Substitutions in a minibinder against nucleoid-associated protein A2Y70_08835

The target is the bacterial nucleoid-associated protein A2Y70_08835. Its site is a mostly helical surface rich in methionine and leucine, with several charged side chains and an adjoining loop.

Target sequence: MKNVMDLQKMMKAAKEMQDRLQQELAALRVEGSSGGGMVSLVLDGHKALQSIRIEPEVADKNEVEMLQDLIVAAFNDAAAKVDEALAQKLGGLGGGLKIPGLF

Starting binder, 90 residues: SNSSEDEEAFSTYLLLLVALILLALAVVEALSDPEARRRVKRAIRRYDRMVRRARAAGSPIIPRDMLDTAEELVEAMLRILDAADEADDD

Structure prediction before any mutation:
């Protein structure tokens, strides 16, 4: 009886902690940039795009391919920073645990 | 006390959340494997030290109720693994 209650309590609390984690990842903001800041954007911890800023100098209708490349580079910069921040934070466990489905 | 300390405390908070989730999963998997139970117990004790260090650091970024819950779950996880050891001795 007590061991069944402990297991149920553990599983309920694990779900609560997962919900807190998802909320914190959604609240995280990571900025990426390219072209020396000509394009910048913000991702959350789920790598969902929150905002993008494009300097007018690169919004040339005759150079759309360059603008597209700068946007991809800024997104990849921010995405790599999200990955690095999560990997660094989680490496403190001493390497014995992995996060299923997060990396 | 600025963005650097806040970033470190936030990093610790995320680590504590993720580690507890992974430990709960590991406890379930270890119920049928005595060697895994020994490894998971060591990881739980390491996690407990991290929780105690976080509480001592006192950052307001890390919710006190989360630390309370984590301490209670450490004890529950160890009780679950101890019970599994006792069942194997039968």
């Amino acid at each position: 009886m007590k061991n069944v209650m402990d297991l149920q309590k553990m599983m309920k609390a694990a779900k609560e902690m997962q919900d807190r984690l998802q909320q914190e990842l959604a609240a995280l903001r990571v900025e990426g940039s390219s072209g020396g800041g000509m394009v910048s954007l913000v991702l959350d911890g789920h790598k969902a795009l929150q905002s993008i800023r494009i300097e007018p100098e690169v919004a040339d209708k005759n150079e759309v391919e360059m603008l597209q490349d700068l946007i991809v580079a800024a997104f990849n910069d921010a995405a790599a920073k999200v990955d690095e921040a999560l990997a660094q934070k989680l490496g403190g466990l001493g390497g014995g645990l992995k996060i299923p489905g997060l990396f | 006390s600025n963005s650097s300390e806040d970033e470190e405390a936030f990093s610790t908070y995320l680590l504590l959340l993720v580690a507890l989730i992974l430990l709960a999963l590991a406890v379930v998997e270890a119920l049928s494997d005595p060697e895994a139970r020994r490894r998971v117990k060591r990881a739980i004790r390491r996690y407990d030290r991290m929780v105690r260090r976080a509480r001592a650091a006192g950052s307001p970024i890390i919710p006190r109720d989360m630390l309370d819950t984590a301490e209670e779950l450490v004890e529950a996880m160890l009780r679950i693994l101890d019970a599994a050891d006792e069942a194997d001795d039968d």

The binder meets the site mainly through helices 1 and 3. All structures and binding outcomes here are computed, not measured. Each candidate is made from, and compared with, the best design so far, called the parent.

1. L17M likely makes the binder neither tighter nor looser than the parent. On helix 1, binder Leu17 lies against target Met17, Arg20 and Leu21. Methionine keeps the last two contacts, and its similar size and hydrophobicity probably make it an adequate stand-in. The parent is unchanged.

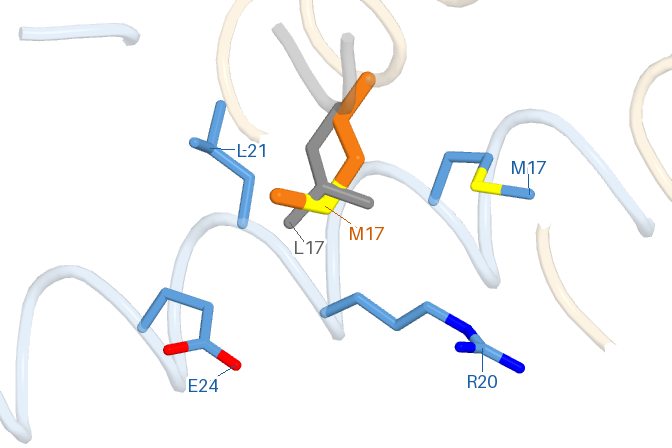
L17M beside target Met17, Arg20, Leu21 and Glu24, with the old side chain gray, the new one orange and target residues blue. Throughout, dashed lines are the polar contacts of just the one model drawn; the text goes by what most predictions agree on, which may be fewer bonds.

2. Entry for V18F. Predicted outcome: no change in affinity. Binder Val18, on helix 1, sits among target Leu21, Leu90 and Ile99. Phenylalanine retains both leucines but loses Ile99, so the larger ring appears to fit without adding anything. Valine stays.

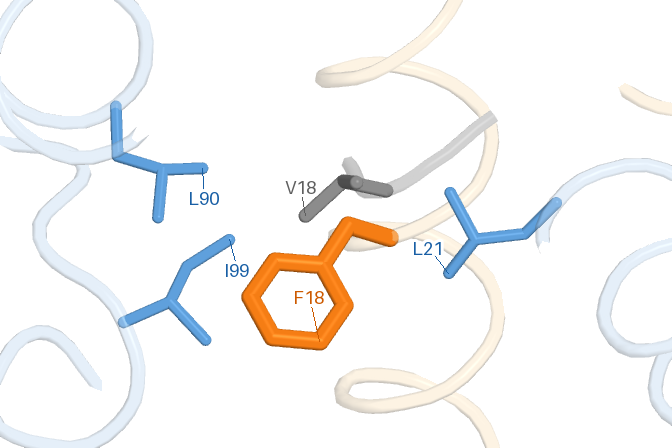
V18F with target Leu21, Leu90 and Ile99.

3. V18H/P63Y leaves the binder's predicted hold on the target looser than the parent's. No reliable pose emerges, so the new contacts are unknown. A polar histidine may suit the hydrophobic surroundings of binder Val18 poorly, but its effect cannot be separated from replacing binder Pro63, a loop residue that only grazes target Arg20. Neither substitution is kept.

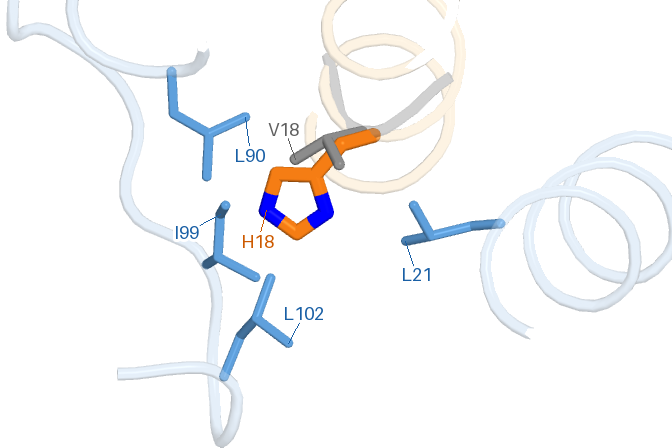
V18H laid onto the parent's pose, near target Leu21, Leu90, Ile99 and Leu102.

4. L14I/L17S/M50G is predicted to disfavor binding. In the parent, binder Leu14 rests against target Glu24 and Lys89, while binder Met50 has no consistent target partner. The candidate cannot be placed with confidence. Serine may give up the nonpolar packing of binder Leu17, and glycine may destabilize helix 2. The parent stands.

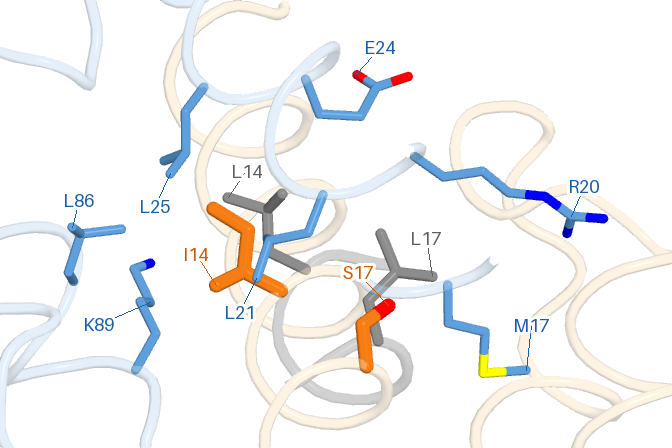
L14I/L17S with target Met17, Arg20, Leu21, Glu24 and Lys89.

5. Next to the parent, the V18A/V28L candidate is predicted to bind better. Binder Ala18 only brushes the residues that valine packed against. Farther along helix 1, Leu28 settles onto target Met10 and Met11, which the shorter Val28 scarcely reached. That added hydrophobic packing is a plausible source of the gain, although the substitutions are not tested separately. Both carry forward.

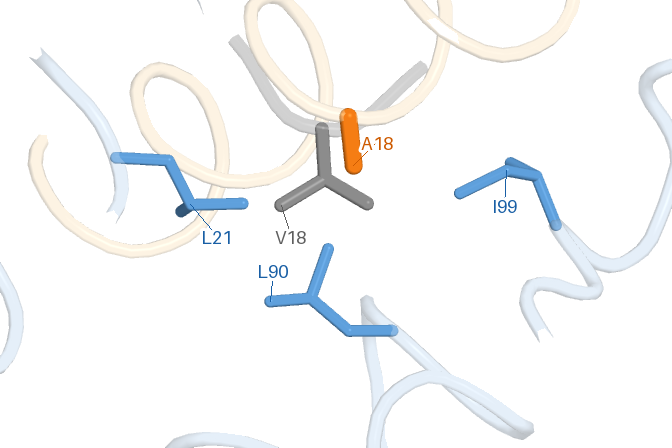
V18A with target Leu21, Leu90 and Ile99.

6. A43F/I80Y likely makes the binder much looser than the parent. Binder Ala43, on helix 2, touches target Leu102 and Phe103 in the parent, and binder Ile80, on helix 3, meets target Asp6 and Leu7. Either aromatic replacement could crowd its surroundings, but without a dependable pose the cause remains open. The pair is dropped.

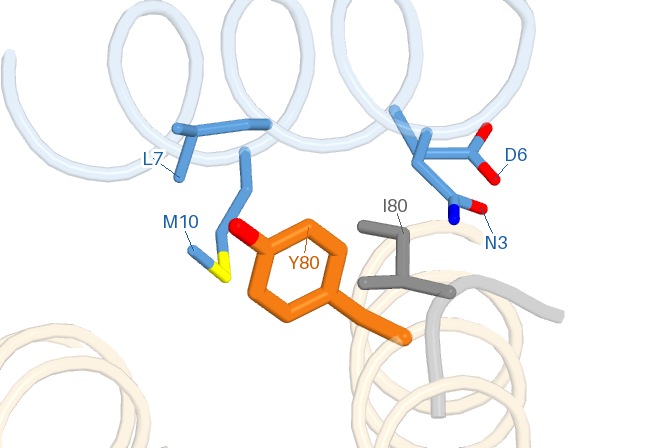
I80Y with target Asn3, Asp6, Leu7 and Met10.

7. Entry for I80M. Predicted outcome: affinity about the same. Methionine preserves the contacts with target Asp6 and Leu7 and also reaches target Met10, while binder Leu15 loses target Lys89. The position seems to tolerate a flexible hydrophobic chain. The parent keeps Ile80.

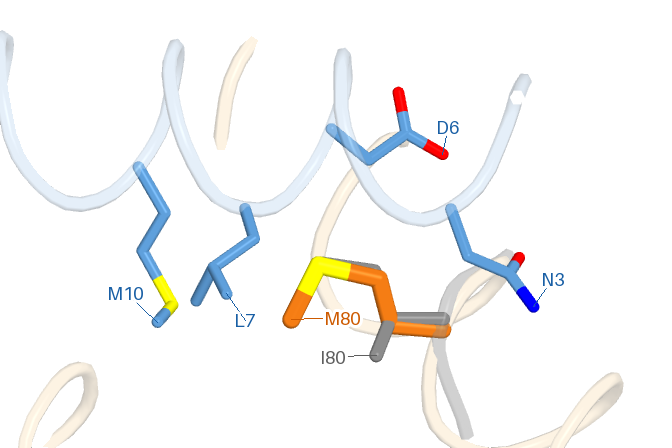
I80M with target Asn3, Asp6, Leu7 and Met10.

8. L14V/L22K leaves the modelled hold looser than the parent's. Binder Val14 keeps target Leu21 and Leu90 but no longer reaches Glu24. Binder Lys22 stays against target Leu97 and Ile99 and loses Lys98. Shortening one side chain and placing a charge on hydrophobic loop residues could each contribute. Both leucines are retained.

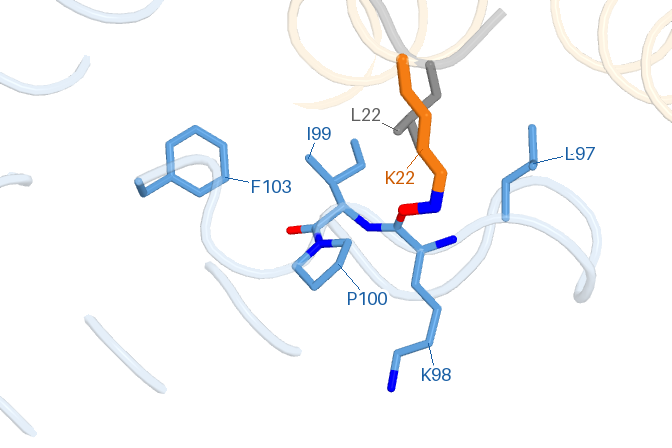
L22K with target Leu97, Lys98, Ile99, Pro100 and Phe103.

9. L17F/A19R/R46W is predicted to strongly disfavor binding. In the parent, binder Arg46 on helix 2 hydrogen-bonds to the backbone of target Gly101 and Leu102, and binder Ala19 lightly touches target Ile99 and Leu102. The candidate's placement is uncertain. Lost hydrogen bonds, a charge near the nonpolar loop and extra bulk at binder position 17 are all possible causes. None of the three is adopted.

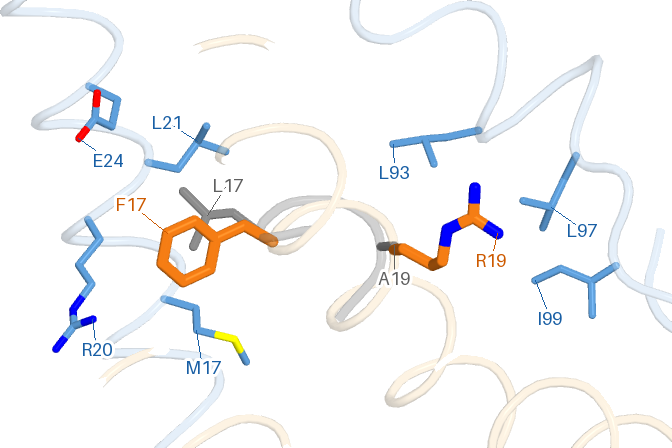
L17F/A19R with target Met17, Arg20, Leu21, Leu97 and Ile99.

10. Compared with the parent, the L28E candidate is expected to bind worse. Where binder Leu28 packs against target Met10 and Met11, glutamate merely grazes Met11. Gains elsewhere, including a hydrogen bond from binder Tyr13 to target Glu24, do not compensate. This lone substitution suggests that the methionine patch prefers a hydrophobic partner. Leucine stays.

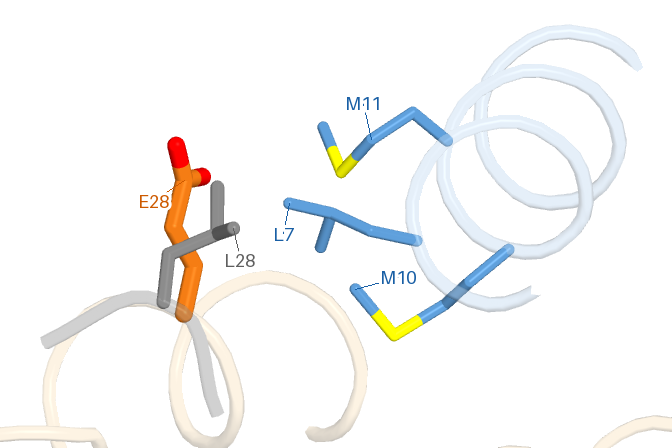
L28E with target Leu7, Met10 and Met11.

11. F10L/S11W/L15E likely makes the binder tighter than the parent. Early in helix 1, binder Ser11 touches only target Lys89, whereas Trp11 spreads across target Leu28, Ala85, Leu86 and Lys89. Binder Leu10 keeps the partners of phenylalanine. Binder Glu15 holds target Leu90 and trades Lys89 and Ile99 for Leu93. Burial of the broad indole ring is an attractive explanation, but this candidate alone cannot assign credit. All three enter the new parent.

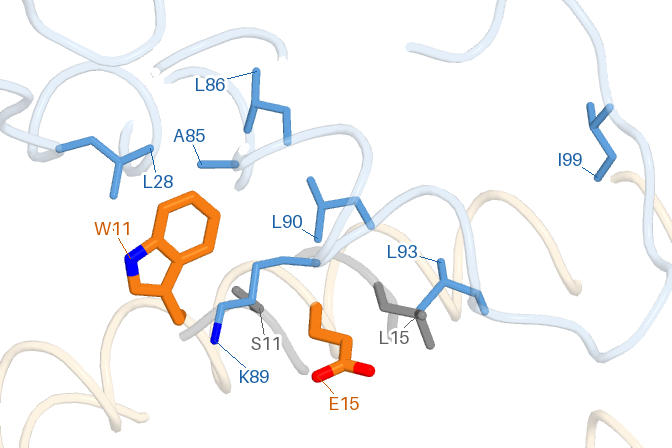
S11W/L15E with target Leu28, Ala85, Leu86, Lys89, Leu90 and Leu93.

12. Entry for A18V/R46N/A76R. Predicted outcome: no change in affinity. Binder position 18 shifts its packing from target Leu90 to Leu21, and binder Asn46 has no lasting target contact. Binder Arg76 forms a salt bridge with target Asp6 but approaches the like charge of target Lys9, whose salt bridge with binder Glu72 disappears. These effects may cancel. The parent is unchanged.

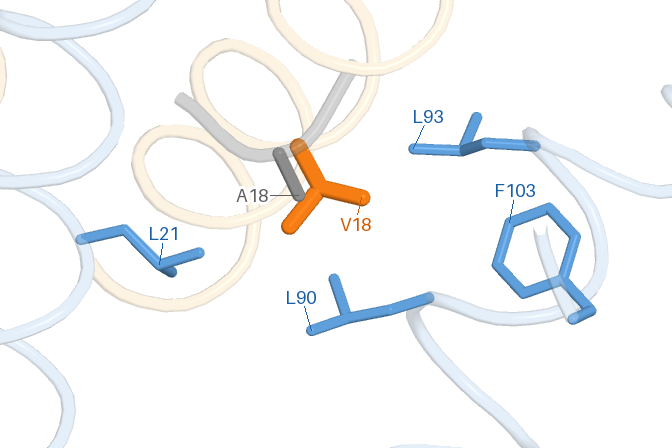
A18V with target Leu21, Leu90, Leu93 and Phe103.

13. W11Y/L22Y/D65L leaves the computed hold looser than the parent's. Binder Tyr11 misses target Leu86, and binder Tyr22 gives up leucine's packing against target Ile99 and Leu102. On helix 3, Leu65 cannot make the salt bridge that joined binder Asp65 to target Arg20. Each substitution removes an interaction, so the cost may be shared. None is kept.

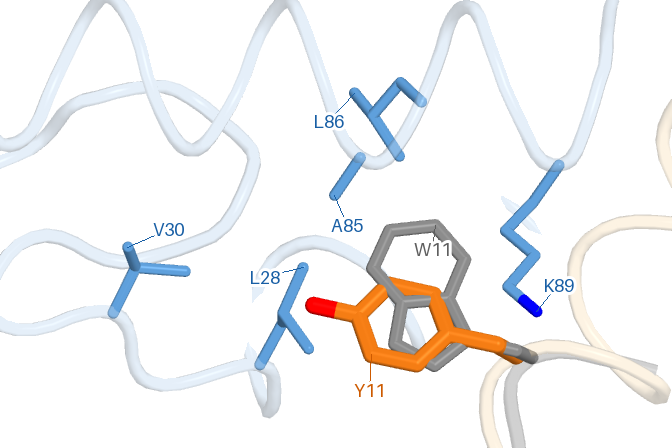
W11Y with target Leu28, Ala85, Leu86 and Lys89.

14. W11A/E15L/R79N is expected to disfavor binding by a large margin. Binder Ala11 retains only target Lys89, and neighboring binder Leu10 loses target Leu28. On helix 3, Asn79 forfeits arginine's salt bridge to target Asp6. Binder Leu15 has the same partners as glutamate, making the other two positions the likelier sources of the loss. The candidate is set aside.

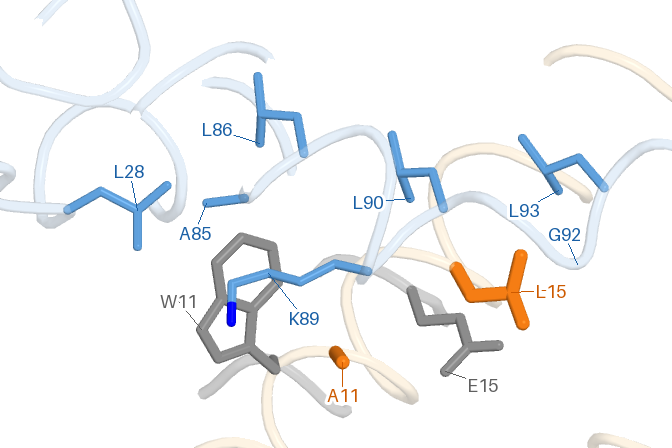
W11A/E15L with target Leu28, Ala85, Leu86, Lys89, Leu90 and Leu93.

15. Next to the parent, the L10F candidate is predicted to bind better. The restored phenylalanine touches target Glu24 and Leu28, just as leucine does. Elsewhere, target Arg20 gains packing from binder Met66 and loses a hydrogen bond from binder Tyr13. The contacts do not clearly explain the gain, though the ring may cover the same patch more fully. Binder Phe10 carries forward.

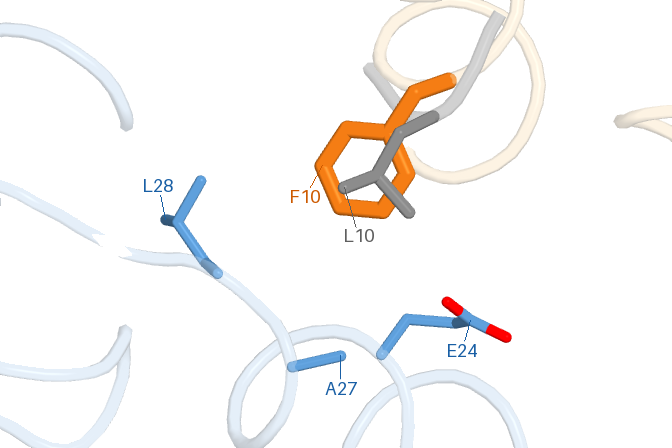
L10F with target Glu24, Ala27 and Leu28.

16. L20G/L73F likely yields a tighter binder than the parent. Binder Gly20 nearly abandons target Met17, while Phe73 on helix 3 picks up that methionine, keeps target Met10 and Ala13, and releases Lys9. Binder Thr69 shifts from target Met17 to Ala13, and binder Ile80 gains target Met10. Removing the helix 1 leucine may make room for the ring, but neither substitution is tested alone. Both carry forward.

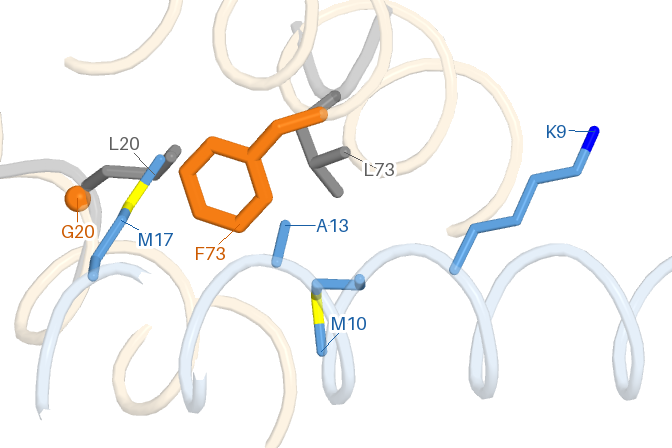
L20G/L73F with target Lys9, Met10, Ala13 and Met17.

17. Entry for W11E/A18I. Predicted outcome: a large loss of affinity. Binder Glu11 forms a salt bridge with target Lys89 but loses tryptophan's contacts with target Leu28, Ala85, Leu86 and Leu90. Binder Ile18 adds packing against target Leu21, Leu90 and Phe103. The new interactions apparently cannot replace the indole, and the larger residue at binder position 18 may carry its own cost. The parent stands.

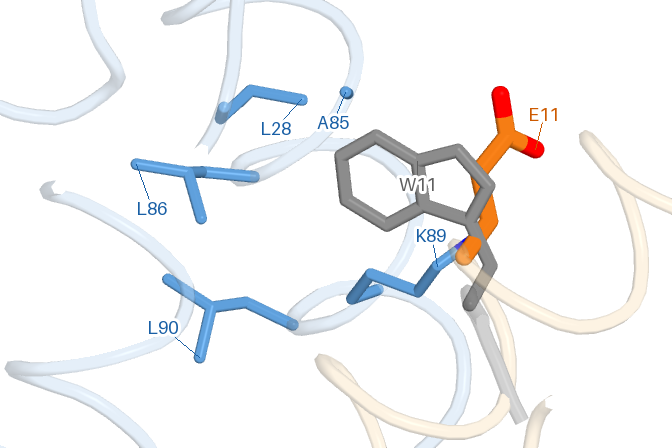
W11E with target Leu28, Ala85, Leu86, Lys89 and Leu90.

18. W11A leaves the predicted hold looser than the parent's. Alanine keeps only target Lys89, and binder Phe10 loses target Leu28. Binder Phe10 and Leu14 both gain contact with target Lys89 without making up the difference. This substitution isolates the contribution of binder Trp11, which probably comes from covering the hydrophobic patch. Tryptophan stays.

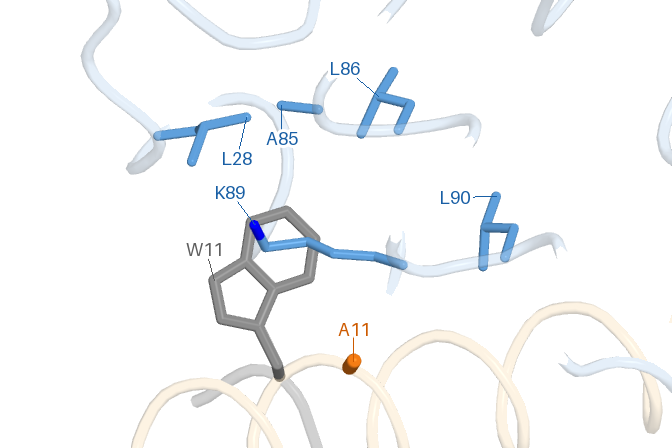
W11A with target Leu28, Ala85, Leu86, Lys89 and Leu90.

The best design overall is candidate 16, which carries S11W/L15E/V18A/L20G/V28L/L73F. It is predicted to bind far better than the start, with a confidently modelled interface.

Final sequence: SNSSEDEEAFWTYLELLAAGILLALAVLEALSDPEARRRVKRAIRRYDRMVRRARAAGSPIIPRDMLDTAEEFVEAMLRILDAADEADDD

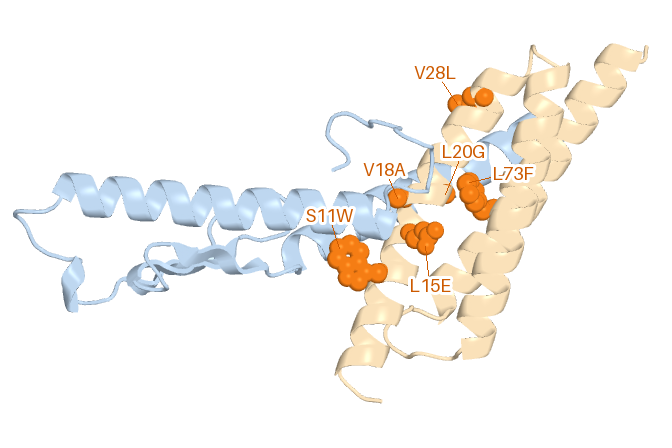
The final complex, with the target pale blue, the binder pale orange and side chains that differ from the start as orange spheres.

Against this target, the predictions favor a long hydrophobic face on binder helix 1. The clearest preferences are tryptophan at position 11, over target Leu28 and Leu86; phenylalanine beside it at 10; and leucine at 28, against target Met10 and Met11. Binder leucines 14, 17 and 22 fill the stretch between. Methionine is tolerated at binder position 17, while extra bulk at 18 shows no advantage.

On helix 3, the predictions favor binder Phe73, paired with Gly20 on helix 1, against target Met10, Ala13 and Met17. Isoleucine or methionine suits binder position 80. Binder Asp65 and Arg79 supply salt bridges to target Arg20 and Asp6, respectively, though their individual value is untested.

The predictions argue against shrinking binder Trp11 or placing glutamate at binder position 28. With less certainty, because the substitutions come in groups, they also discourage polar or charged residues at binder positions 17, 18, 19 and 22, and aromatic bulk at 43 and 80.